Biochemist: A tryptophan sits in a loop at this site on a Pseudomonas oxidoreductase molybdopterin-binding domain-containing protein, and the binder is a nanobody.

Target sequence: MSLQRHFWAMMAIVMLPALALAGGDAYPVDRPALILHLSDDQTVQLTLQDLAKLPKRSLTVQDSPNSAPIVWTGVDAEALFNSLNVQLPPFKRLRLEALNLYSALLPRSDIEKFHPIIAYSRDGQSVPVHESGPLFWIYPFDDYPELRTQIYYSRAVWQLSDIYFE

Starting nanobody: EVQLAESGGGLVEPGGSLRLSCAASGRTSSIVIMGWGRQAPGKQRELVATILNNGNTNYVDSVKGRFTISRDNAKNTVYLQMNSLKPEDTAVYYCNAFLLIGRLLARESWGQGTQVTVSS

This is the structural model for those sequences.
């Protein structure tokens, strides 16, 4: 009955940003949310609580010309990888996978050139799965005009669940 | 907004086959991913198969080789061919769609579901 959760306020999802989105179908903060696949035999599982303990970075992104900018908060991907207590394998690209089974490939150079984040917050609120959460791999699209192409939009992965080092 | 209408569910013996259909109507030009999820009694709903606008398909391991998702773009209809059905496939099957609301963000939409029962 998740669609009936806040029937009173059904007229606008934006009209319920603070309470309904934060308290609705929130992803459990202590459940594994991101799995890093270092090799066939080695994974690192991270919860939302684990990610929230790392230094925060925010990106402001305007998704369309007629929309208000959205503030995404999360962890810098390179900072996350450097914070691990295990040595990363050599890799030239990442494969990102989502809960909806979507996947995308991106070269290592994207991390070094554009510093994407793994966002766990939209405008100060957690992102429920049915609104494409809990995690979003997102680039600083407003800072780099060359990112505003379908190539990079396809690399911005909602419902991010898994990262493979390849 | 889109409406998703499932059909094709039913009762089948183990090892049997069913073909589910999902017709999408409304603002279908915004759909970028369609798929099928299922919810067994007492369990969380899970996506089992998805298909992108470009025809790329993805499956969870438990259904790989047995289920095939396909799409007829002219009819805005997605299908799930389910072969070699097992009692653990018993669930309500829901059509799923992701709709772009901008260049980056998407909203998920679900149908009302169709019951699949594999009797043993």
């Amino acid at each position: 009955m998740s669609l009936q959760r806040h029937f009173w306020a059904m007229m606008a999802i934006v009209m319920l940003p603070a309470l309904a989105l934060a308290g609705g179908d929130a992803y459990p903060v202590d459940r594994p949310a991101l799995i890093l696949h270092l090799s066939d035999d080695q994974t690192v599982q991270l919860t939302l609580q684990d990610l929230a303990k790392l230094p925060k970075r925010s990106l402001t992104v305007q998704d369309s010309p007629n929309s208000a900018p959205i503030v995404w908060t999360g962890v810098d991907a390179e900072a996350l990888f450097n914070s691990l207590n295990v040595q990363l394998p050599p890799f030239k690209r990442l494969r990102l996978e989502a809960l909806n089974l979507y996947s995308a490939l991106l070269p290592r150079s994207d991390i070094e050139k554009f510093h994407p984040i793994i966002a766990y917050s939209r405008d100060g609120q957690s992102v429920p799965v049915h609104e494409s959460g809990p995690l979003f791999w997102i680039y600083p699209f407003d800072d780099y005009p060359e990112l505003r192409t379908q190539i990079y939009y396809s690399r911005a992965v909602w419902q991010l669940s898994d990262i493979y080092f390849e | 907004e889109v409406q998703l209408a499932e059909s094709g569910g039913g009762l089948v013996e183990p090892g049997g086959s069913l073909r589910l259909s999902c017709a999408a109507s409304g603002r279908t030009s915004s759909i970028v991913i369609m798929g099928w999820g299922r919810q067994a009694p007492g369990k969380q709903r899970e996506l089992v198969a998805t298909i992108l606008n470009n025809g790329n398909t993805n499956y969870v391991d438990s259904v790989k080789g047995r289920f095939t998702i396909s799409r007829d773009n002219a009819k805005n209809t997605v299908y799930l061919q389910m072969n070699s059905l097992k009692p653990e496939d018993t669930a309500v099957y829901y059509c799923n769609a992701f709709l772009l609301i901008g260049r980056l963000l998407a909203r998920e939409s679900w149908g009302q579901g169709t019951q699949v029962t594999v009797s043993s």

How do they meet?

Structural biologist: These structures and outcomes all come from prediction, with no binding measured. With each chain numbered sequentially, that tryptophan is target W158. The nanobody's CDR3 lies against it and reaches target D63 and H130, while CDR2 and nearby framework residues cover target N100, L101 and Y102.

Biochemist: What do L104F and L105T do in CDR3?

Structural biologist: The pair is favored by the calculation and becomes the baseline. F104 keeps the leucine's contacts with target F141 and Y153 and adds V61, Q62, F136 and I138, a largely hydrophobic pocket. T105 gives up packing on target I70 and W72 but adds a side-chain hydrogen bond to D63. Either substitution could be responsible.

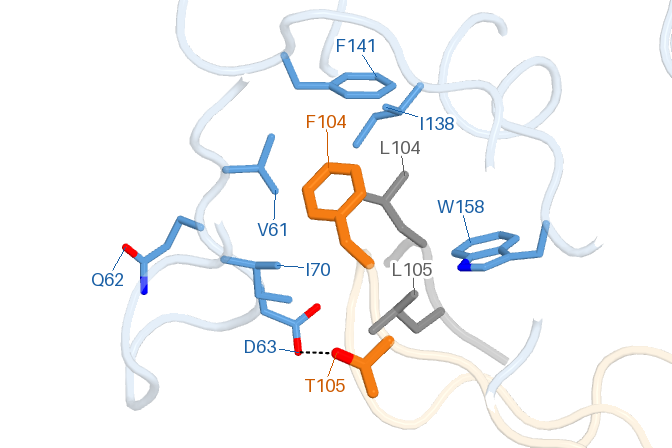
L104F and L105T near target D63, I138 and F141, with old side chains gray, new ones orange and target residues blue. Dashes in these pictures mark polar contacts in a single prediction; some don't hold up in repeat predictions, and the text doesn't count them.

Biochemist: And R103G, next door?

Structural biologist: It is predicted to bind worse. Glycine loses the arginine's packing on target Y153 and D63, and binder T105 and A106 lose hydrogen bonds too. A side chain here probably helps steady the loop.

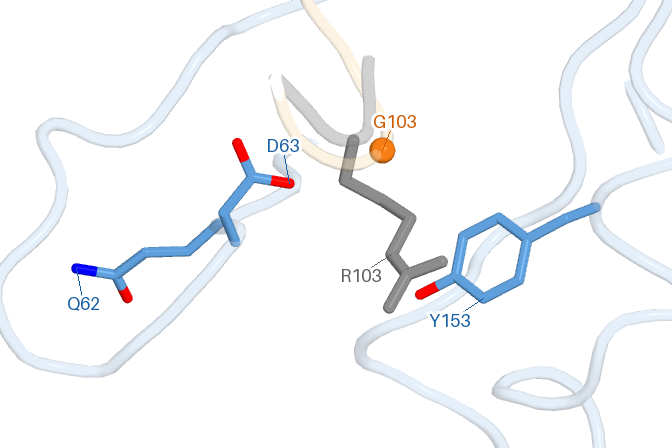
R103G beside target D63 and Y153.

Biochemist: What about E108M, later in CDR3?

Structural biologist: The predicted effect is positive, so this is the new baseline. Methionine keeps the packing and backbone hydrogen bond with target H130 and also reaches V129, which plausibly suits a nonpolar chain better than a carboxylate. Binder R45 also picks up target A22.

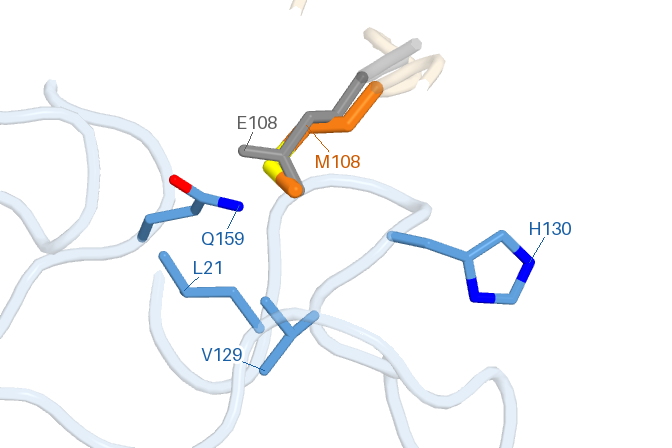
E108M beside target V129 and H130.

Biochemist: Suppose N58Q in CDR2 is combined with A106D in CDR3.

Structural biologist: That is strongly disfavored, and the model cannot place the nanobody reliably. In the baseline, N58 touches target L101 and A106 rests on target W158. A charge against that ring could be costly, but the two effects cannot be separated.

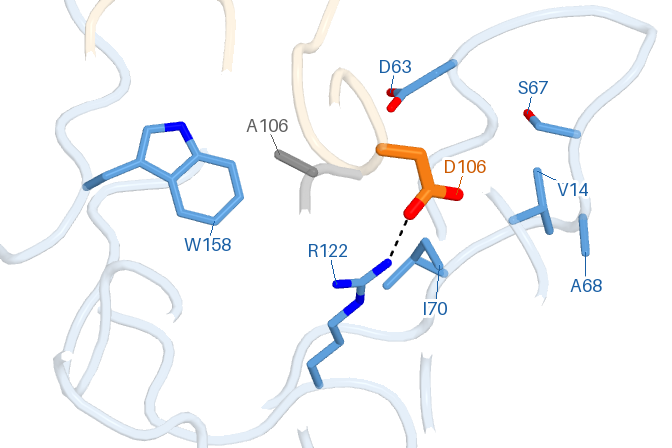
A106D near target R122 and W158.

Biochemist: How does F98V fare, near the start of CDR3?

Structural biologist: It is predicted to bind much worse. Phenylalanine spans target N100, S132, W158 and Q159, whereas valine only grazes the first two. It appears too small to fill the space.

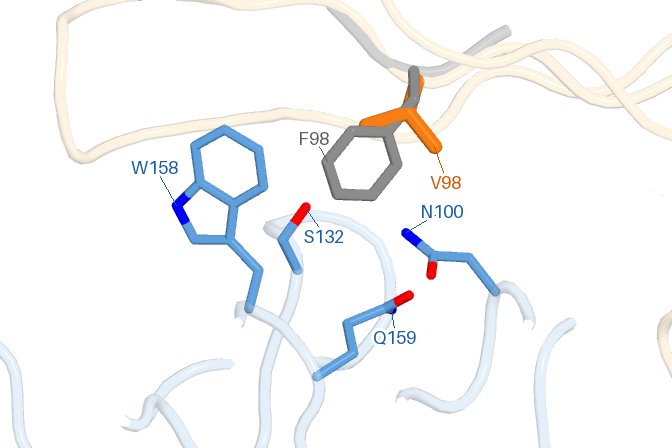
F98V among target N100, S132, W158 and Q159.

Biochemist: What happens with R103N?

Structural biologist: The calculation is essentially indifferent, and the baseline stays. Unlike glycine, asparagine still lies against target Y153, and a backbone hydrogen bond to D63 remains. Arginine's charge therefore seems dispensable.

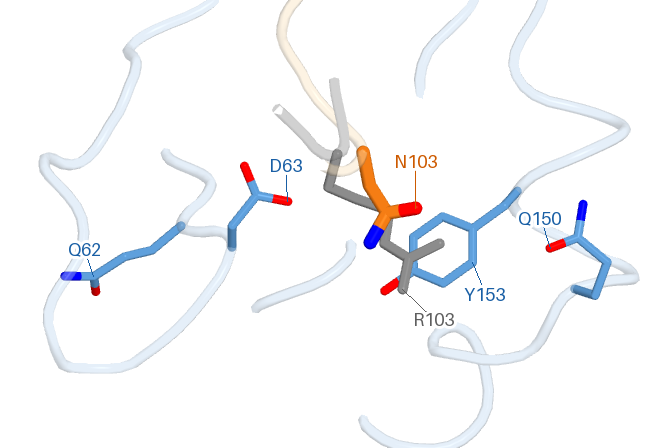
R103N near target D63 and Y153.

Biochemist: And N58L with F98L?

Structural biologist: This variant is computed to be very unfavorable. L58 touches target L101 as asparagine does, but L98 merely brushes target N100, S132 and W158 and loses Q159. That echoes valine and points toward position 98, although L58 may contribute.

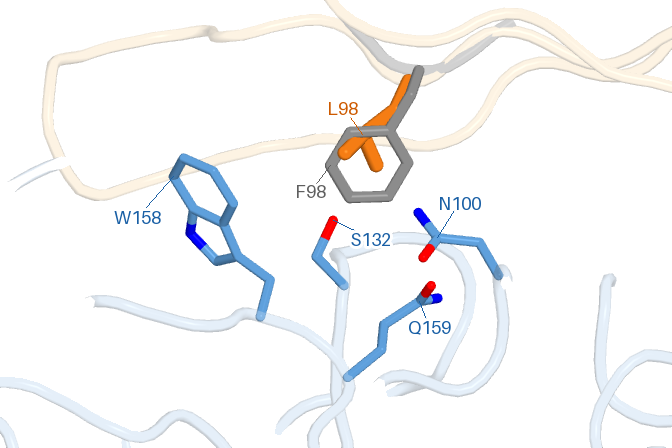
F98L among target N100, S132, W158 and Q159.

Biochemist: What comes of T105Y with A106G?

Structural biologist: The predicted effect is strongly negative. Tyrosine abandons threonine's hydrogen bonds to target D63, instead packing on R122 and bonding to E131. Glycine keeps the backbone bond to target S132 but no longer touches W158. Either loss could matter.

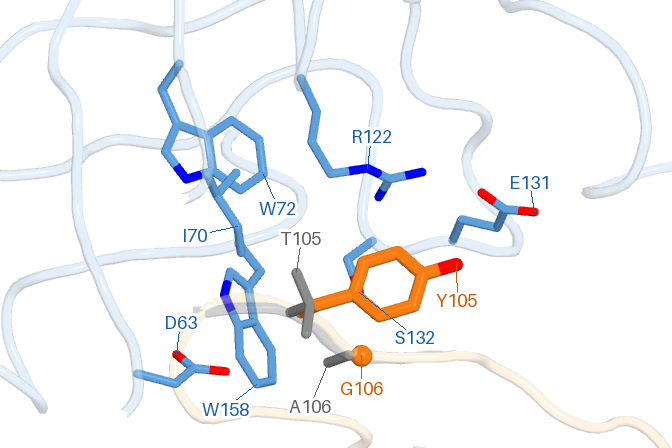
T105Y and A106G near target D63, R122, E131 and W158.

Biochemist: How about Y59Q in CDR2 together with F104Y?

Structural biologist: The predicted effect is about neutral. Y59 has only a glancing contact with target L101, and glutamine has no consistent partner. Y104 retains target V61, Q62 and F141 but loses F136, I138 and Y153. The contacts don't explain why that costs so little.

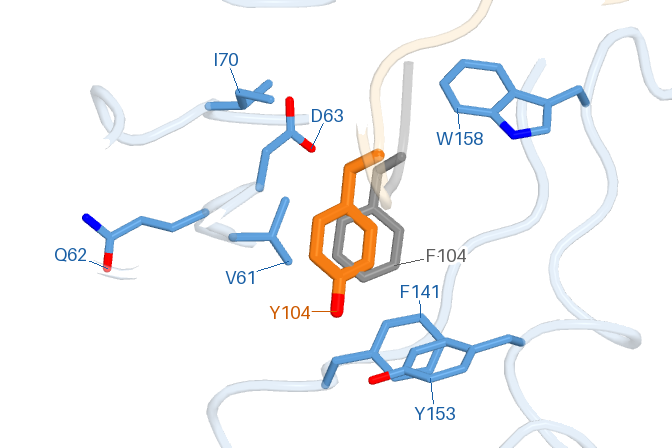
F104Y near target V61, Q62, F141 and Y153.

Biochemist: What does A106G do alone?

Structural biologist: It is heavily disfavored by the calculation. The backbone bond to target S132 survives, but the methyl group resting on W158 is gone. Lost packing, perhaps with added loop flexibility, is the likely cause. This substitution could account for the result with T105Y, leaving that tyrosine's own effect unknown.

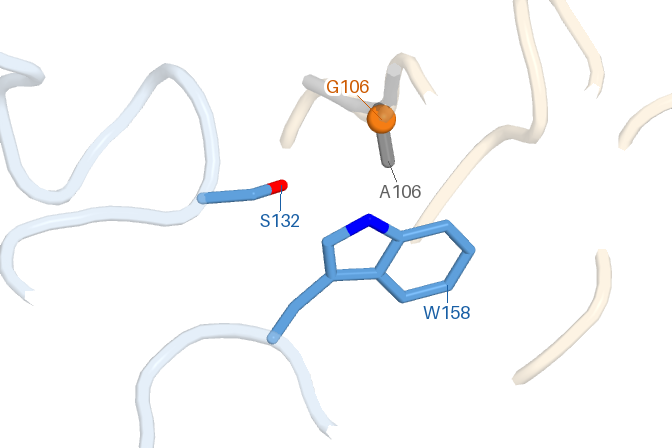
A106G beside target S132 and W158.

Biochemist: And Y59F?

Structural biologist: Predicted binding is about unchanged. Both rings only skim target L101, so the hydroxyl seems to contribute little.

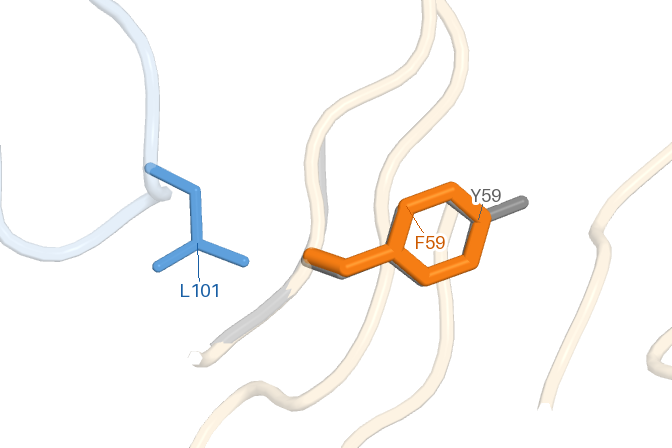
Y59F near target L101.

Biochemist: Staying in CDR2, what about L52Y?

Structural biologist: It is computed to be roughly neutral. Tyrosine lies against target Y102 just as leucine does. Binder F104 and T105 gain hydrogen bonds to target R122, but contacts with L101, Q159 and D63 are lost elsewhere, so the changes may offset each other.

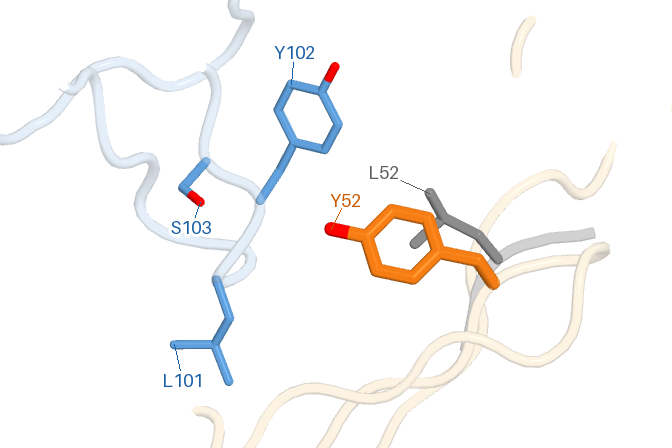
L52Y beside target L101 and Y102.

Biochemist: What if F104L restores the original leucine?

Structural biologist: The prediction hardly moves, and the baseline keeps F104. Leucine misses target Q62 and I138 but reaches V61, F136, F141 and Y153, with the same backbone bonds to D63 and W158. The pocket apparently needs no ring. This suggests L105T supplies much of the earlier pair's gain, though M108 is now present too.

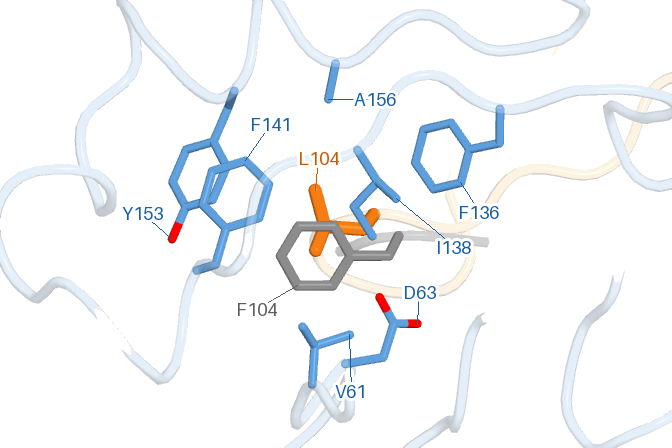
F104L among target V61, F136, I138, F141 and Y153.

Biochemist: What about L100K with T105I, both in CDR3?

Structural biologist: They are predicted to bind far worse, and no dependable arrangement of the complex emerges. Lysine puts a charge where leucine packs on target W158, and isoleucine lacks a hydroxyl to offer target D63. Both are plausible causes, and neither is isolated.

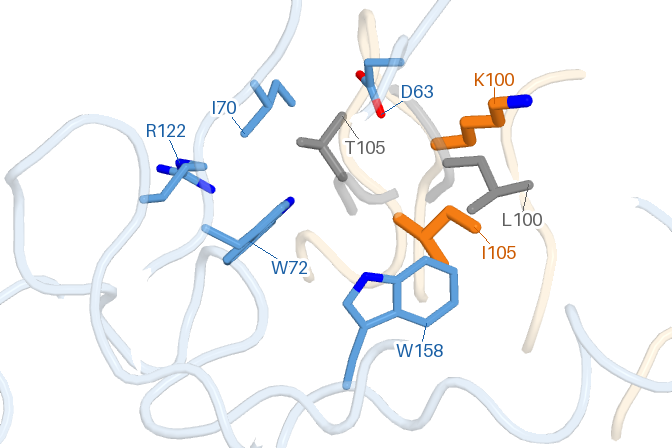
T105I and L100K laid onto the earlier design's pose, near target D63 and W158.

Biochemist: How does T50Y fare in CDR2?

Structural biologist: The calculation disfavors it sharply. Threonine hydrogen bonds to the backbone of target N100 and packs on L101. Tyrosine keeps that packing but bonds to the L101 backbone instead, and binder R103 loses a backbone bond to target D63. The larger ring may shift how the nanobody sits.

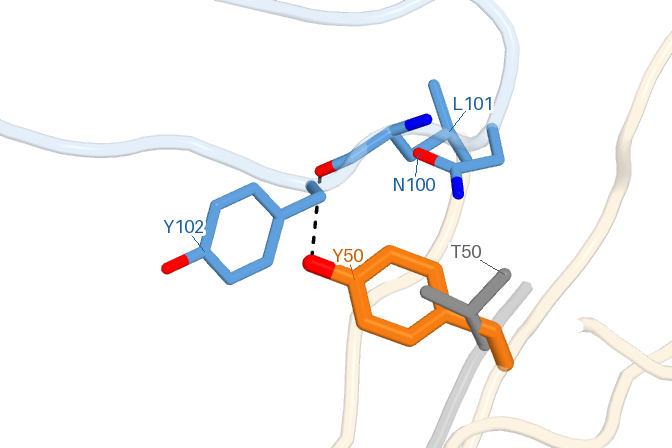
T50Y beside target N100, L101 and Y102.

Biochemist: And F98Y?

Structural biologist: It is computed to be on a par with the baseline. Tyrosine loses target S132 and W158, but packs on N100 and Q159 and hydrogen bonds to the latter. Set beside valine and leucine, this suggests that a ring large enough to reach Q159 matters more here than touching W158.

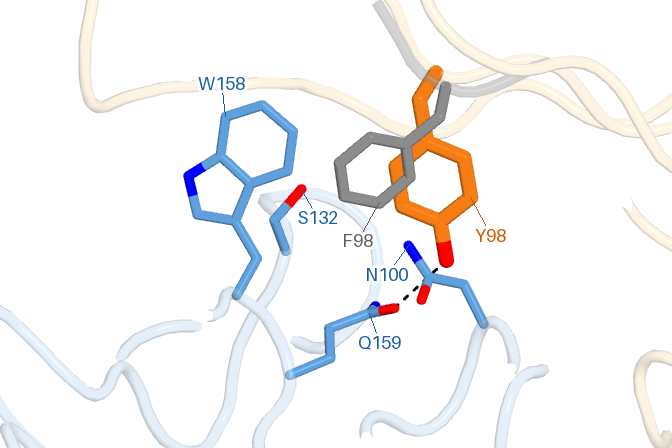
F98Y among target N100, S132, W158 and Q159.

Biochemist: What do L52M and F104M do together?

Structural biologist: The pair is computed to be unfavorable. M52 still touches target Y102, and M104 keeps most of the pocket, losing target Q62 and the backbone bond to W158. The contacts offer no clear explanation, since the tolerated Y104 lacks that bond too and L104 misses Q62.

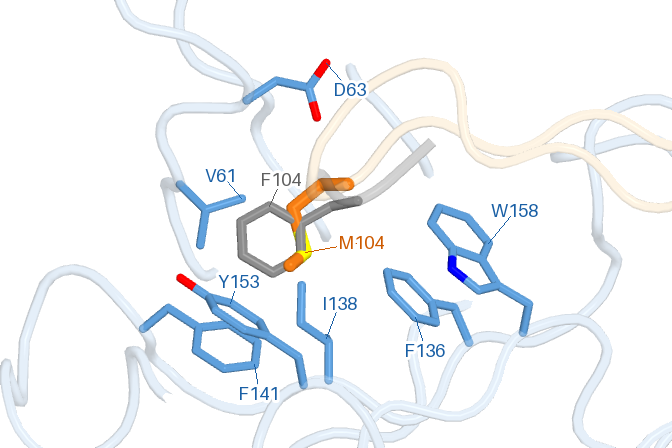
F104M among target V61, F136, I138, F141 and Y153.

Biochemist: Which design comes out best overall?

Structural biologist: The one carrying L104F, L105T and E108M. It is predicted to bind far better than the start, and its interface is modelled with confidence.

Final nanobody: EVQLAESGGGLVEPGGSLRLSCAASGRTSSIVIMGWGRQAPGKQRELVATILNNGNTNYVDSVKGRFTISRDNAKNTVYLQMNSLKPEDTAVYYCNAFLLIGRFTARMSWGQGTQVTVSS

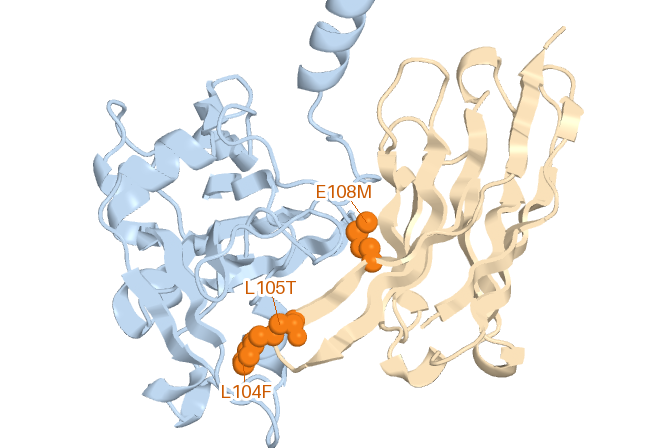
The whole final complex, with the target pale blue, the binder pale orange and side chains that differ from the start as orange spheres.

Biochemist: So what does this target want from a binder?

Structural biologist: The predictions favor a CDR3 that packs around target W158 while hydrogen bonding to D63, S132 and H130. That means an aromatic ring at binder position 98, alanine at 106, and probably leucine at 100. Position 104 takes phenylalanine or leucine in the hydrophobic pocket, and 105 appears to suit threonine, with its hydroxyl on target D63. Position 103 needs a side chain that reaches target Y153, charged or not, and methionine is favored over glutamate at 108. In CDR2, the small, polar T50 is preferred against target N100 and L101, while 52 accepts leucine or tyrosine and 59 is permissive.

The predictions argue against glycine at 103 or 106, smaller aliphatic residues at 98 and tyrosine at 50. Charges beside target W158 also look risky, though that evidence comes only from paired substitutions.